Interviewer: A tyrosine in the target's N-terminal loop lies against a strand of our 86-residue minibinder. The target is a peptidase S24/S26A/S26B/S26C domain-containing protein from Hyphomicrobiales.

Target: MPKGLNKQRMYSPDPPDPRFPGPAQFDLIVEGSSLDKFAREGARLRCIDVDLNNAEILNGDVVVIERCKGGEIELLGKRALRQGEALELWSESTNDFWREPVIRYDRLESRREDLRIIAKILYAY

Starting binder: MPDDVRKVRVRGSRGAIYEVTLVDDVLTIRKTDADGDVETLELEIDESQVPHIEFPDGAELLVRVLRLSPNRIRVSVYADNEIRIR

In silico complex, binder last:
């Protein structure tokens, strides 16, 4: 349990998984089929915060995308493929509902307020 | 959006309102449920933590505290269904 937490349960990893660099880790839950090539619905995803850990996105990483529109937040999982200085973000789903055009994530173009990579997914469990 | 965001107010899918404030290293979370009952939690955090809190009624909150520079801090709050990947 984190220090100072007296009345509620804390589910974030403490201590973080030591096999991975980056102490700022957290879990997300898969709800649905958008990542079904990677993880089943209901699976927990061990994530590392890319900002807090200054983590580099490497070719083949699975990442968490924060999409904010109209004050609503949606978290999506995508496979990142390195194309020089840019990344292509691909769906990891067998479900055609999630089929969408490849999202190109360039640092200059991705300074839009509505889309950010916030984490790398290390594994599902 | 400004990079220095130390106070965030969000509505959860169960109708609760969360006011999350960071002062120094102490995160204060005020949860006001739909009936108006208030619960306050204080949590001392460091850069290695990303708090995920489950309240007795089953409501959930995930908080990311980004220290972009000593004077530029961004608190991001995800409530209930916002911690799910679709």

How do they meet?

Designer: That tyrosine, Tyr11, and nearby Arg9 pair with the binder's fifth strand, while the binder's tail runs along target Ile29 and Glu31. Every structure and outcome here is computed, not measured.

Interviewer: What happens on changing binder glutamates 39 and 54 to lysine?

Designer: The mutant is expected to be a weaker binder. Position 39 loses its hydrogen bond to target Gln8, and 54 its salt bridge and backbone pairing with target Arg9. Charge repulsion may contribute.

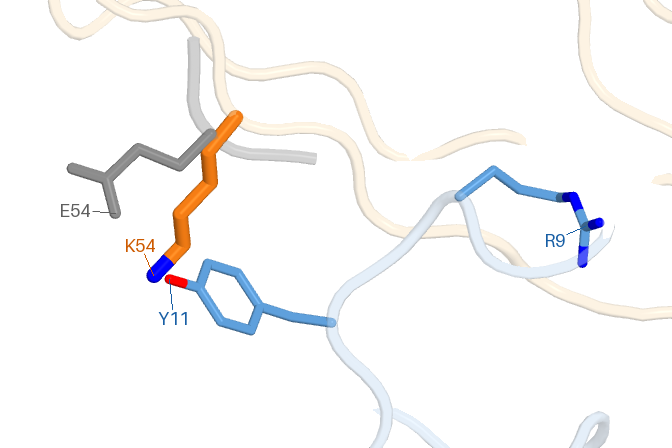
Glutamate 54 to lysine near target Arg9 and Tyr11, with the old side chain gray, the new orange and target residues blue. In every panel, a dashed line is a polar contact in that particular model; only those that persist from model to model count as bonds in the text.

Interviewer: And glutamate 39 to lysine with leucine 66 to isoleucine?

Designer: It probably underperforms in silico. On strand six, isoleucine still touches target Asp51 and Leu52, so suspicion falls on Lys39, which again lacks the bond to target Gln8.

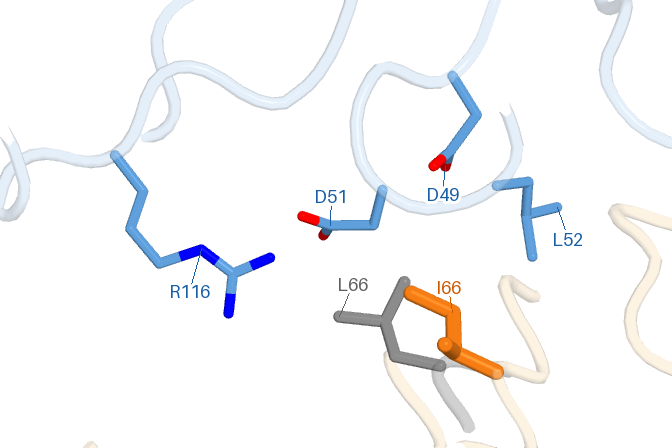
Leucine 66 to isoleucine beside target Asp51 and Leu52.

Interviewer: Histidine 52 to tryptophan?

Designer: The modelled interface deteriorates sharply, leaving no reliable placement. Histidine pairs its backbone with target Tyr11, and the larger ring may not fit that arrangement.

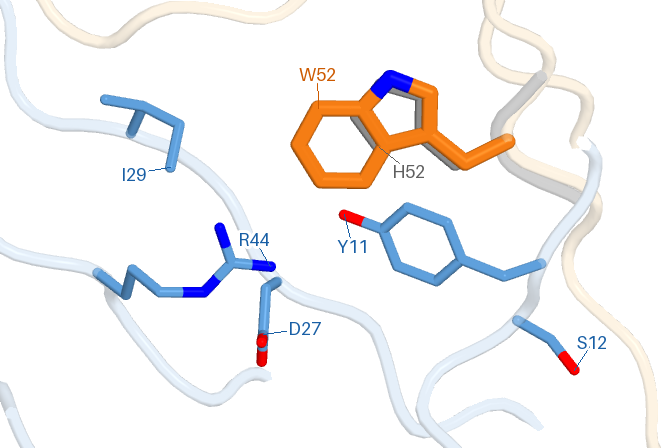
Histidine 52 to tryptophan near target Tyr11 and Asp27.

Interviewer: What about arginine 64 to tyrosine with arginine 86 to threonine?

Designer: That mutant is far less likely to bind, by the model, and finds no convincing pose. Arg64 forms salt bridges with target Asp49 and Asp51, and Arg86 with target Glu74. Neutral replacements cannot, though either swap could be responsible.

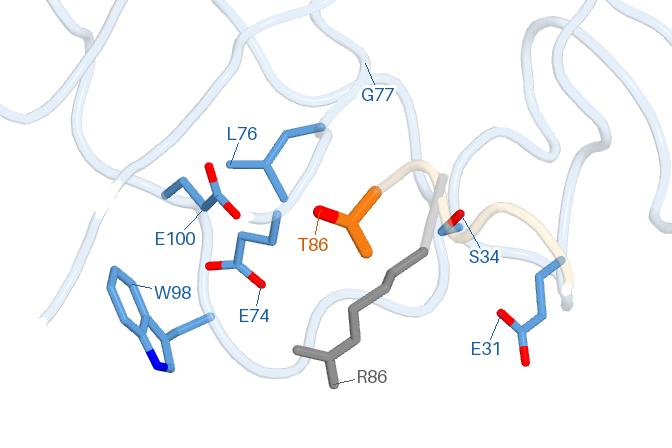
Arginine 86 to threonine near target Ser34, Glu74 and Trp98.

Interviewer: Isoleucine 53 to valine with arginine 67 to glutamate?

Designer: The modelled interface improves, making this the working design. Position 53 trades packing on target Gln8 for a light touch on Arg9, while binder Glu67 grazes target Leu52. The binder shifts, bringing strand four against target Tyr11 and Pro23, which may explain the pair's gain.

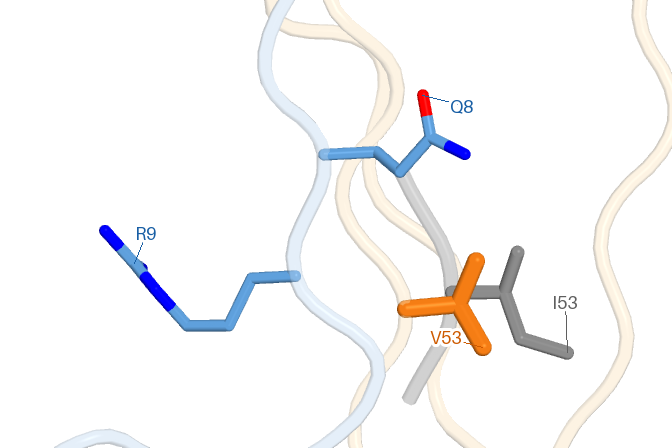
Isoleucine 53 to valine beside target Gln8 and Arg9.

Interviewer: From there, glutamine 49 and glutamate 60 to tyrosine?

Designer: Together they are predicted to weaken binding greatly. Loop residue 49 moves from target Tyr11 to Pro23, and position 60 gives up a salt bridge with target Arg44. Strand four also loses contacts with target Met10 and Tyr11.

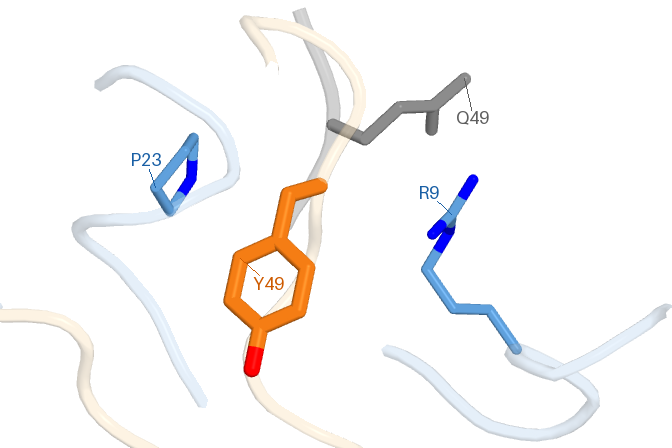
Glutamine 49 to tyrosine near target Arg9 and Pro23, with the old binder overlaid on the new pose.

Interviewer: Methionine 1 to lysine with leucine 62 to phenylalanine?

Designer: This underperforms badly in silico, with no dependable pose. Met1 has no lasting contact, whereas Leu62 rests against target Phe26, so crowding there is my guess.

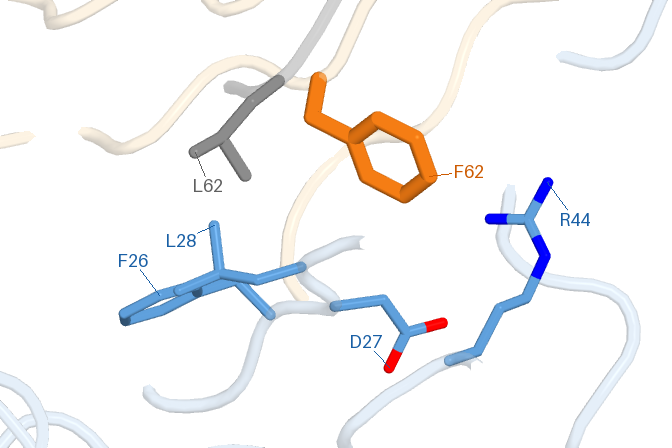
Leucine 62 to phenylalanine, overlaid on the earlier pose near target Phe26.

Interviewer: How about isoleucine 85 to valine?

Designer: A much weaker binder is expected. This tail residue fills a hydrophobic pocket around target Leu28, Leu45 and Leu76. Valine, one carbon smaller, keeps the backbone pairing but no longer reaches target Val30, Val64 or Gly77. Contacts around target Tyr11 slip too.

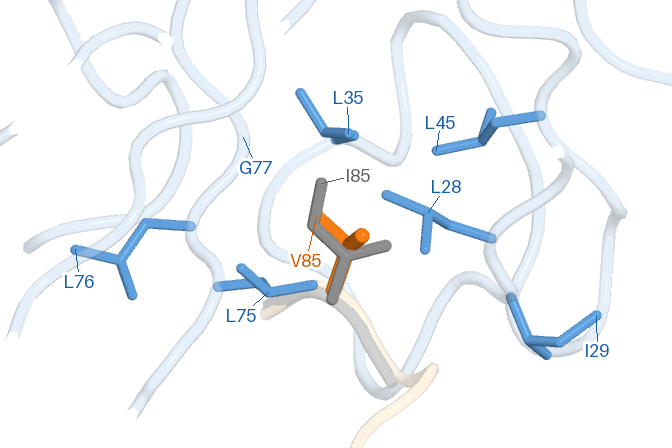
Isoleucine 85 to valine among target Leu28, Leu45 and Leu76.

Interviewer: Glutamate 44 to phenylalanine with valine 65 to methionine?

Designer: The modelled interface deteriorates markedly. As the pose shifts, position 44 loses its backbone hydrogen bond to target Tyr11. Methionine only skims target Pro23 and Leu52, where valine sits snugly, so added bulk seems unhelpful.

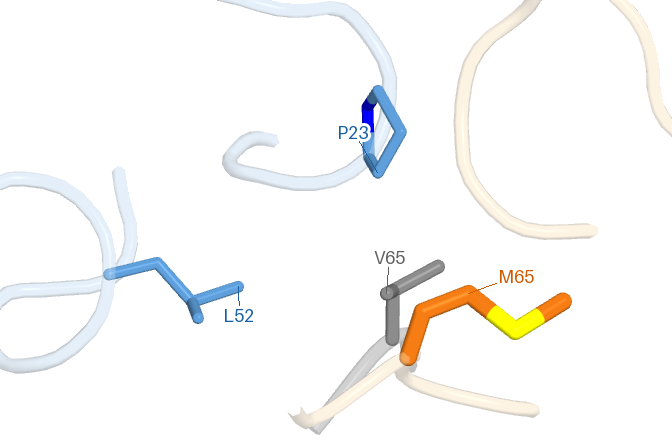
Valine 65 to methionine near target Pro23 and Leu52.

Interviewer: Serine 48 to glutamine with glutamine 49 to tyrosine?

Designer: Binding is predicted to weaken. Gln48 finds no stable partner, and position 49 again leaves target Tyr11 for Pro23. Both Tyr49 mutants lose strand four's contacts with target Tyr11, though neither isolates that swap.

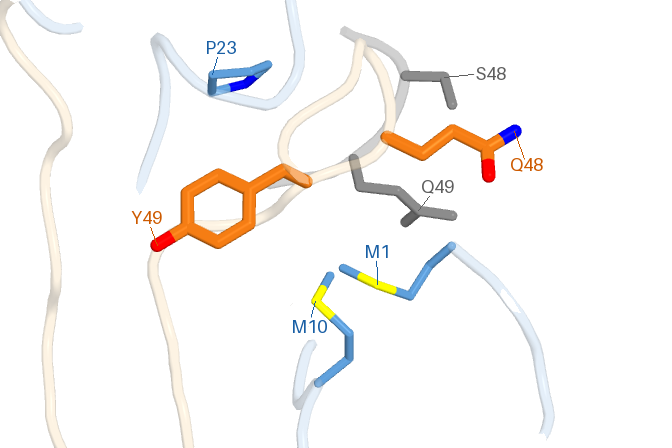
Serine 48 to glutamine and glutamine 49 to tyrosine near target Met10 and Pro23, with the old binder overlaid on the new pose.

Interviewer: Isoleucine 83 to leucine?

Designer: It is less likely to bind, by the model. The tail keeps its backbone bond to target Ile29 but loses this side chain's packing there, presumably because leucine branches differently.

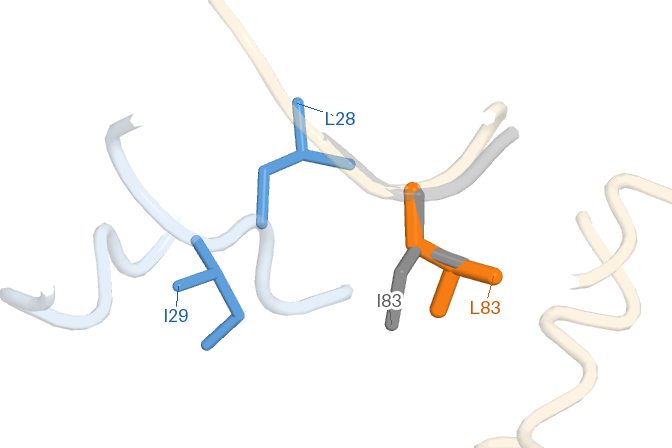
Isoleucine 83 to leucine beside target Leu28 and Ile29.

Interviewer: Proline 56 to lysine with glutamate 67 to valine?

Designer: The pair underperforms in silico. The loop proline lies against target Asn6 and Gln8, whereas lysine approaches target Arg9, which probably repels it. Position 67 just brushes target Leu52 either way.

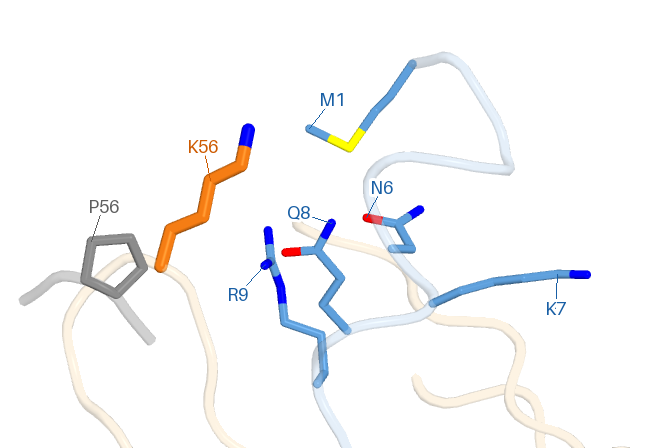
Proline 56 to lysine near target Asn6, Gln8 and Arg9.

Interviewer: What does leucine 41 to glutamine do?

Designer: It is predicted to weaken binding substantially. Leucine leans on target Gln8, but the polar replacement holds nothing steadily, and binder Leu43 loses target Met10 and Tyr11. This face of strand four apparently needs hydrophobic side chains.

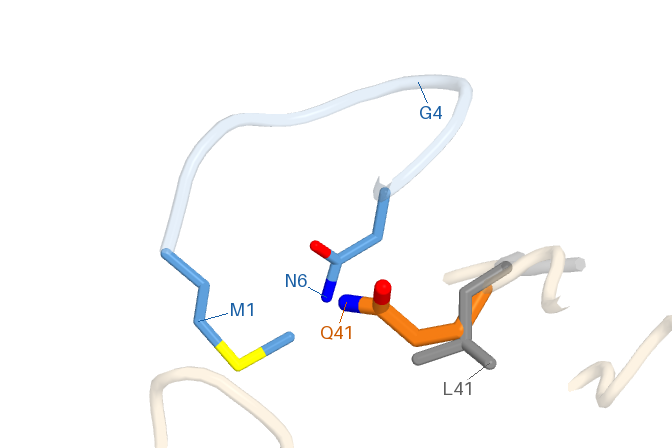
Leucine 41 to glutamine near target Gly4 and Asn6, with the old binder overlaid on the new pose.

Interviewer: Leucine 43 to threonine with arginine 84 to lysine?

Designer: By the model, this mutant is much less likely to bind, and its placement is uncertain. Leu43 covers target Met10 and Tyr11, and Arg84 meets target Glu31. Lysine keeps the charge, so I suspect the smaller, polar threonine.

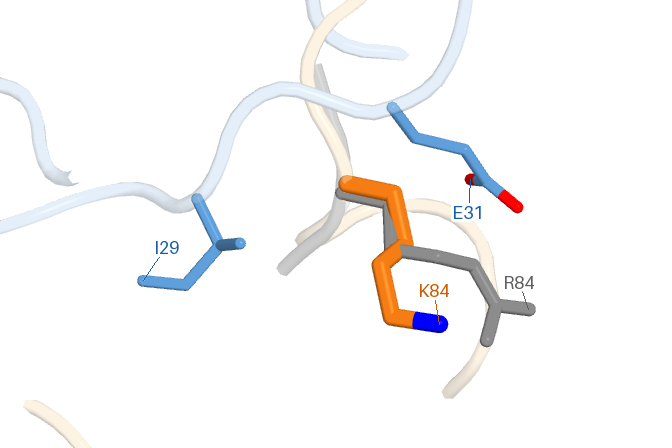
Arginine 84 to lysine beside target Ile29 and Glu31.

Interviewer: Valine 65 to tyrosine with isoleucine 83 to valine?

Designer: It underperforms severely in silico, giving no trustworthy complex. Tyrosine may crowd Val65's spot against target Pro23 and Leu52, while shortening residue 83 may cost packing on target Ile29.

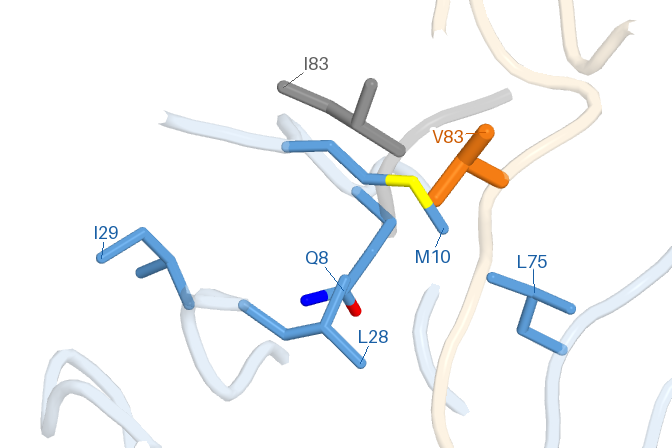
Isoleucine 83 to valine near target Leu28, Ile29 and Leu75.

Interviewer: Serine 48 to proline?

Designer: This is expected to be a stronger binder and becomes the working design. Serine hardly reaches target Pro16, whereas proline settles against target Leu52 in a shifted pose and may stiffen the loop. Binder Ile45 gains target Met10, although strand four loses contacts with target Tyr11, so those appear dispensable here.

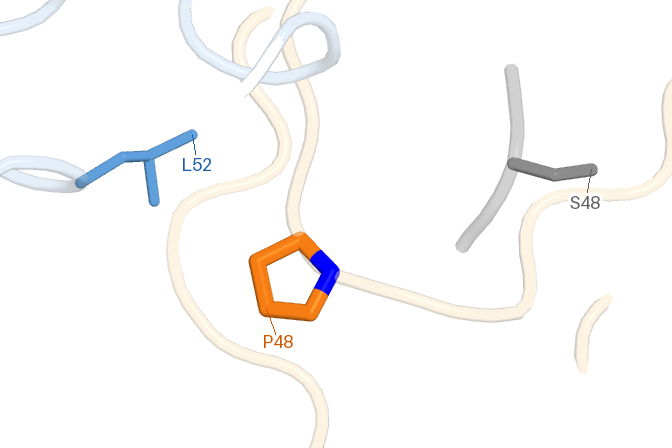
Serine 48 to proline beside target Leu52, with the old binder overlaid on the new pose.

Interviewer: On that background, isoleucine 83 to leucine with isoleucine 85 to valine?

Designer: The modelled interface improves, and both swaps stay. Position 83 now only grazes the target with either side chain. Val85 remains in its pocket, losing target Val64 and Leu75, while binder Arg86 gains backbone pairing with target Leu75 and Gly77. Each swap alone underperforms with Ser48, so the reversal may reflect the Pro48 pose, their combination, or both.

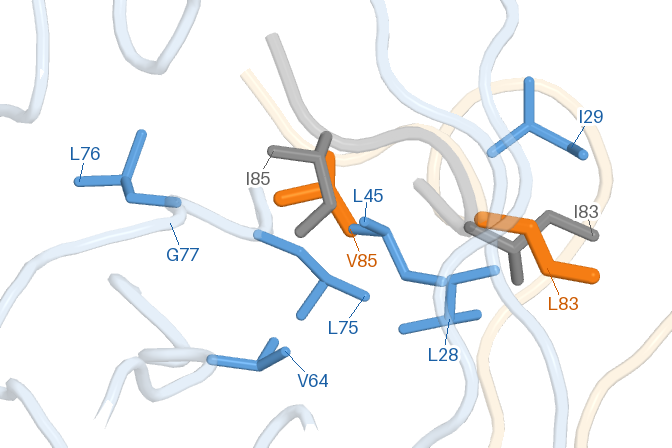
Isoleucine 83 to leucine and isoleucine 85 to valine among target Leu28, Ile29, Leu45 and Leu75.

Interviewer: Which design comes out best?

Designer: That one, carrying Pro48, Val53, Glu67, Leu83 and Val85. It is predicted to bind far better than the start, with a confidently modelled interface.

Its sequence: MPDDVRKVRVRGSRGAIYEVTLVDDVLTIRKTDADGDVETLELEIDEPQVPHVEFPDGAELLVRVLELSPNRIRVSVYADNELRVR

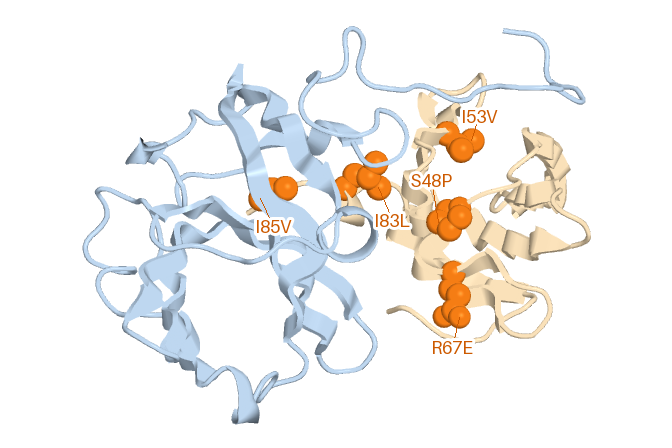
The final complex, with the target pale blue, the binder pale orange and side chains differing from the start as orange spheres.

Interviewer: So what does this target want from a binder?

Designer: The predictions favor backbone pairing in two main places: binder His52 and Glu54 with target Tyr11 and Arg9, and binder Val85 and Arg86 with target Ile29, Glu31, Leu75 and Gly77. They favor leucines at binder 41, 43 and 62 against target Asn6, Met10 and Phe26, arginines at binder 64 and 86 facing acidic residues, and proline at binder 48. Binder Tyr78 hydrogen-bonds to target Glu66 but is never varied.

They disfavor lysine near target Arg9, polar replacements for binder Leu41 or Leu43, and larger side chains at binder 49, 52, 62 or 65, though much of that rests on paired swaps. Binder positions 83 and 85 suit branched hydrophobic side chains, whose best shape seems to depend on the rest of the design.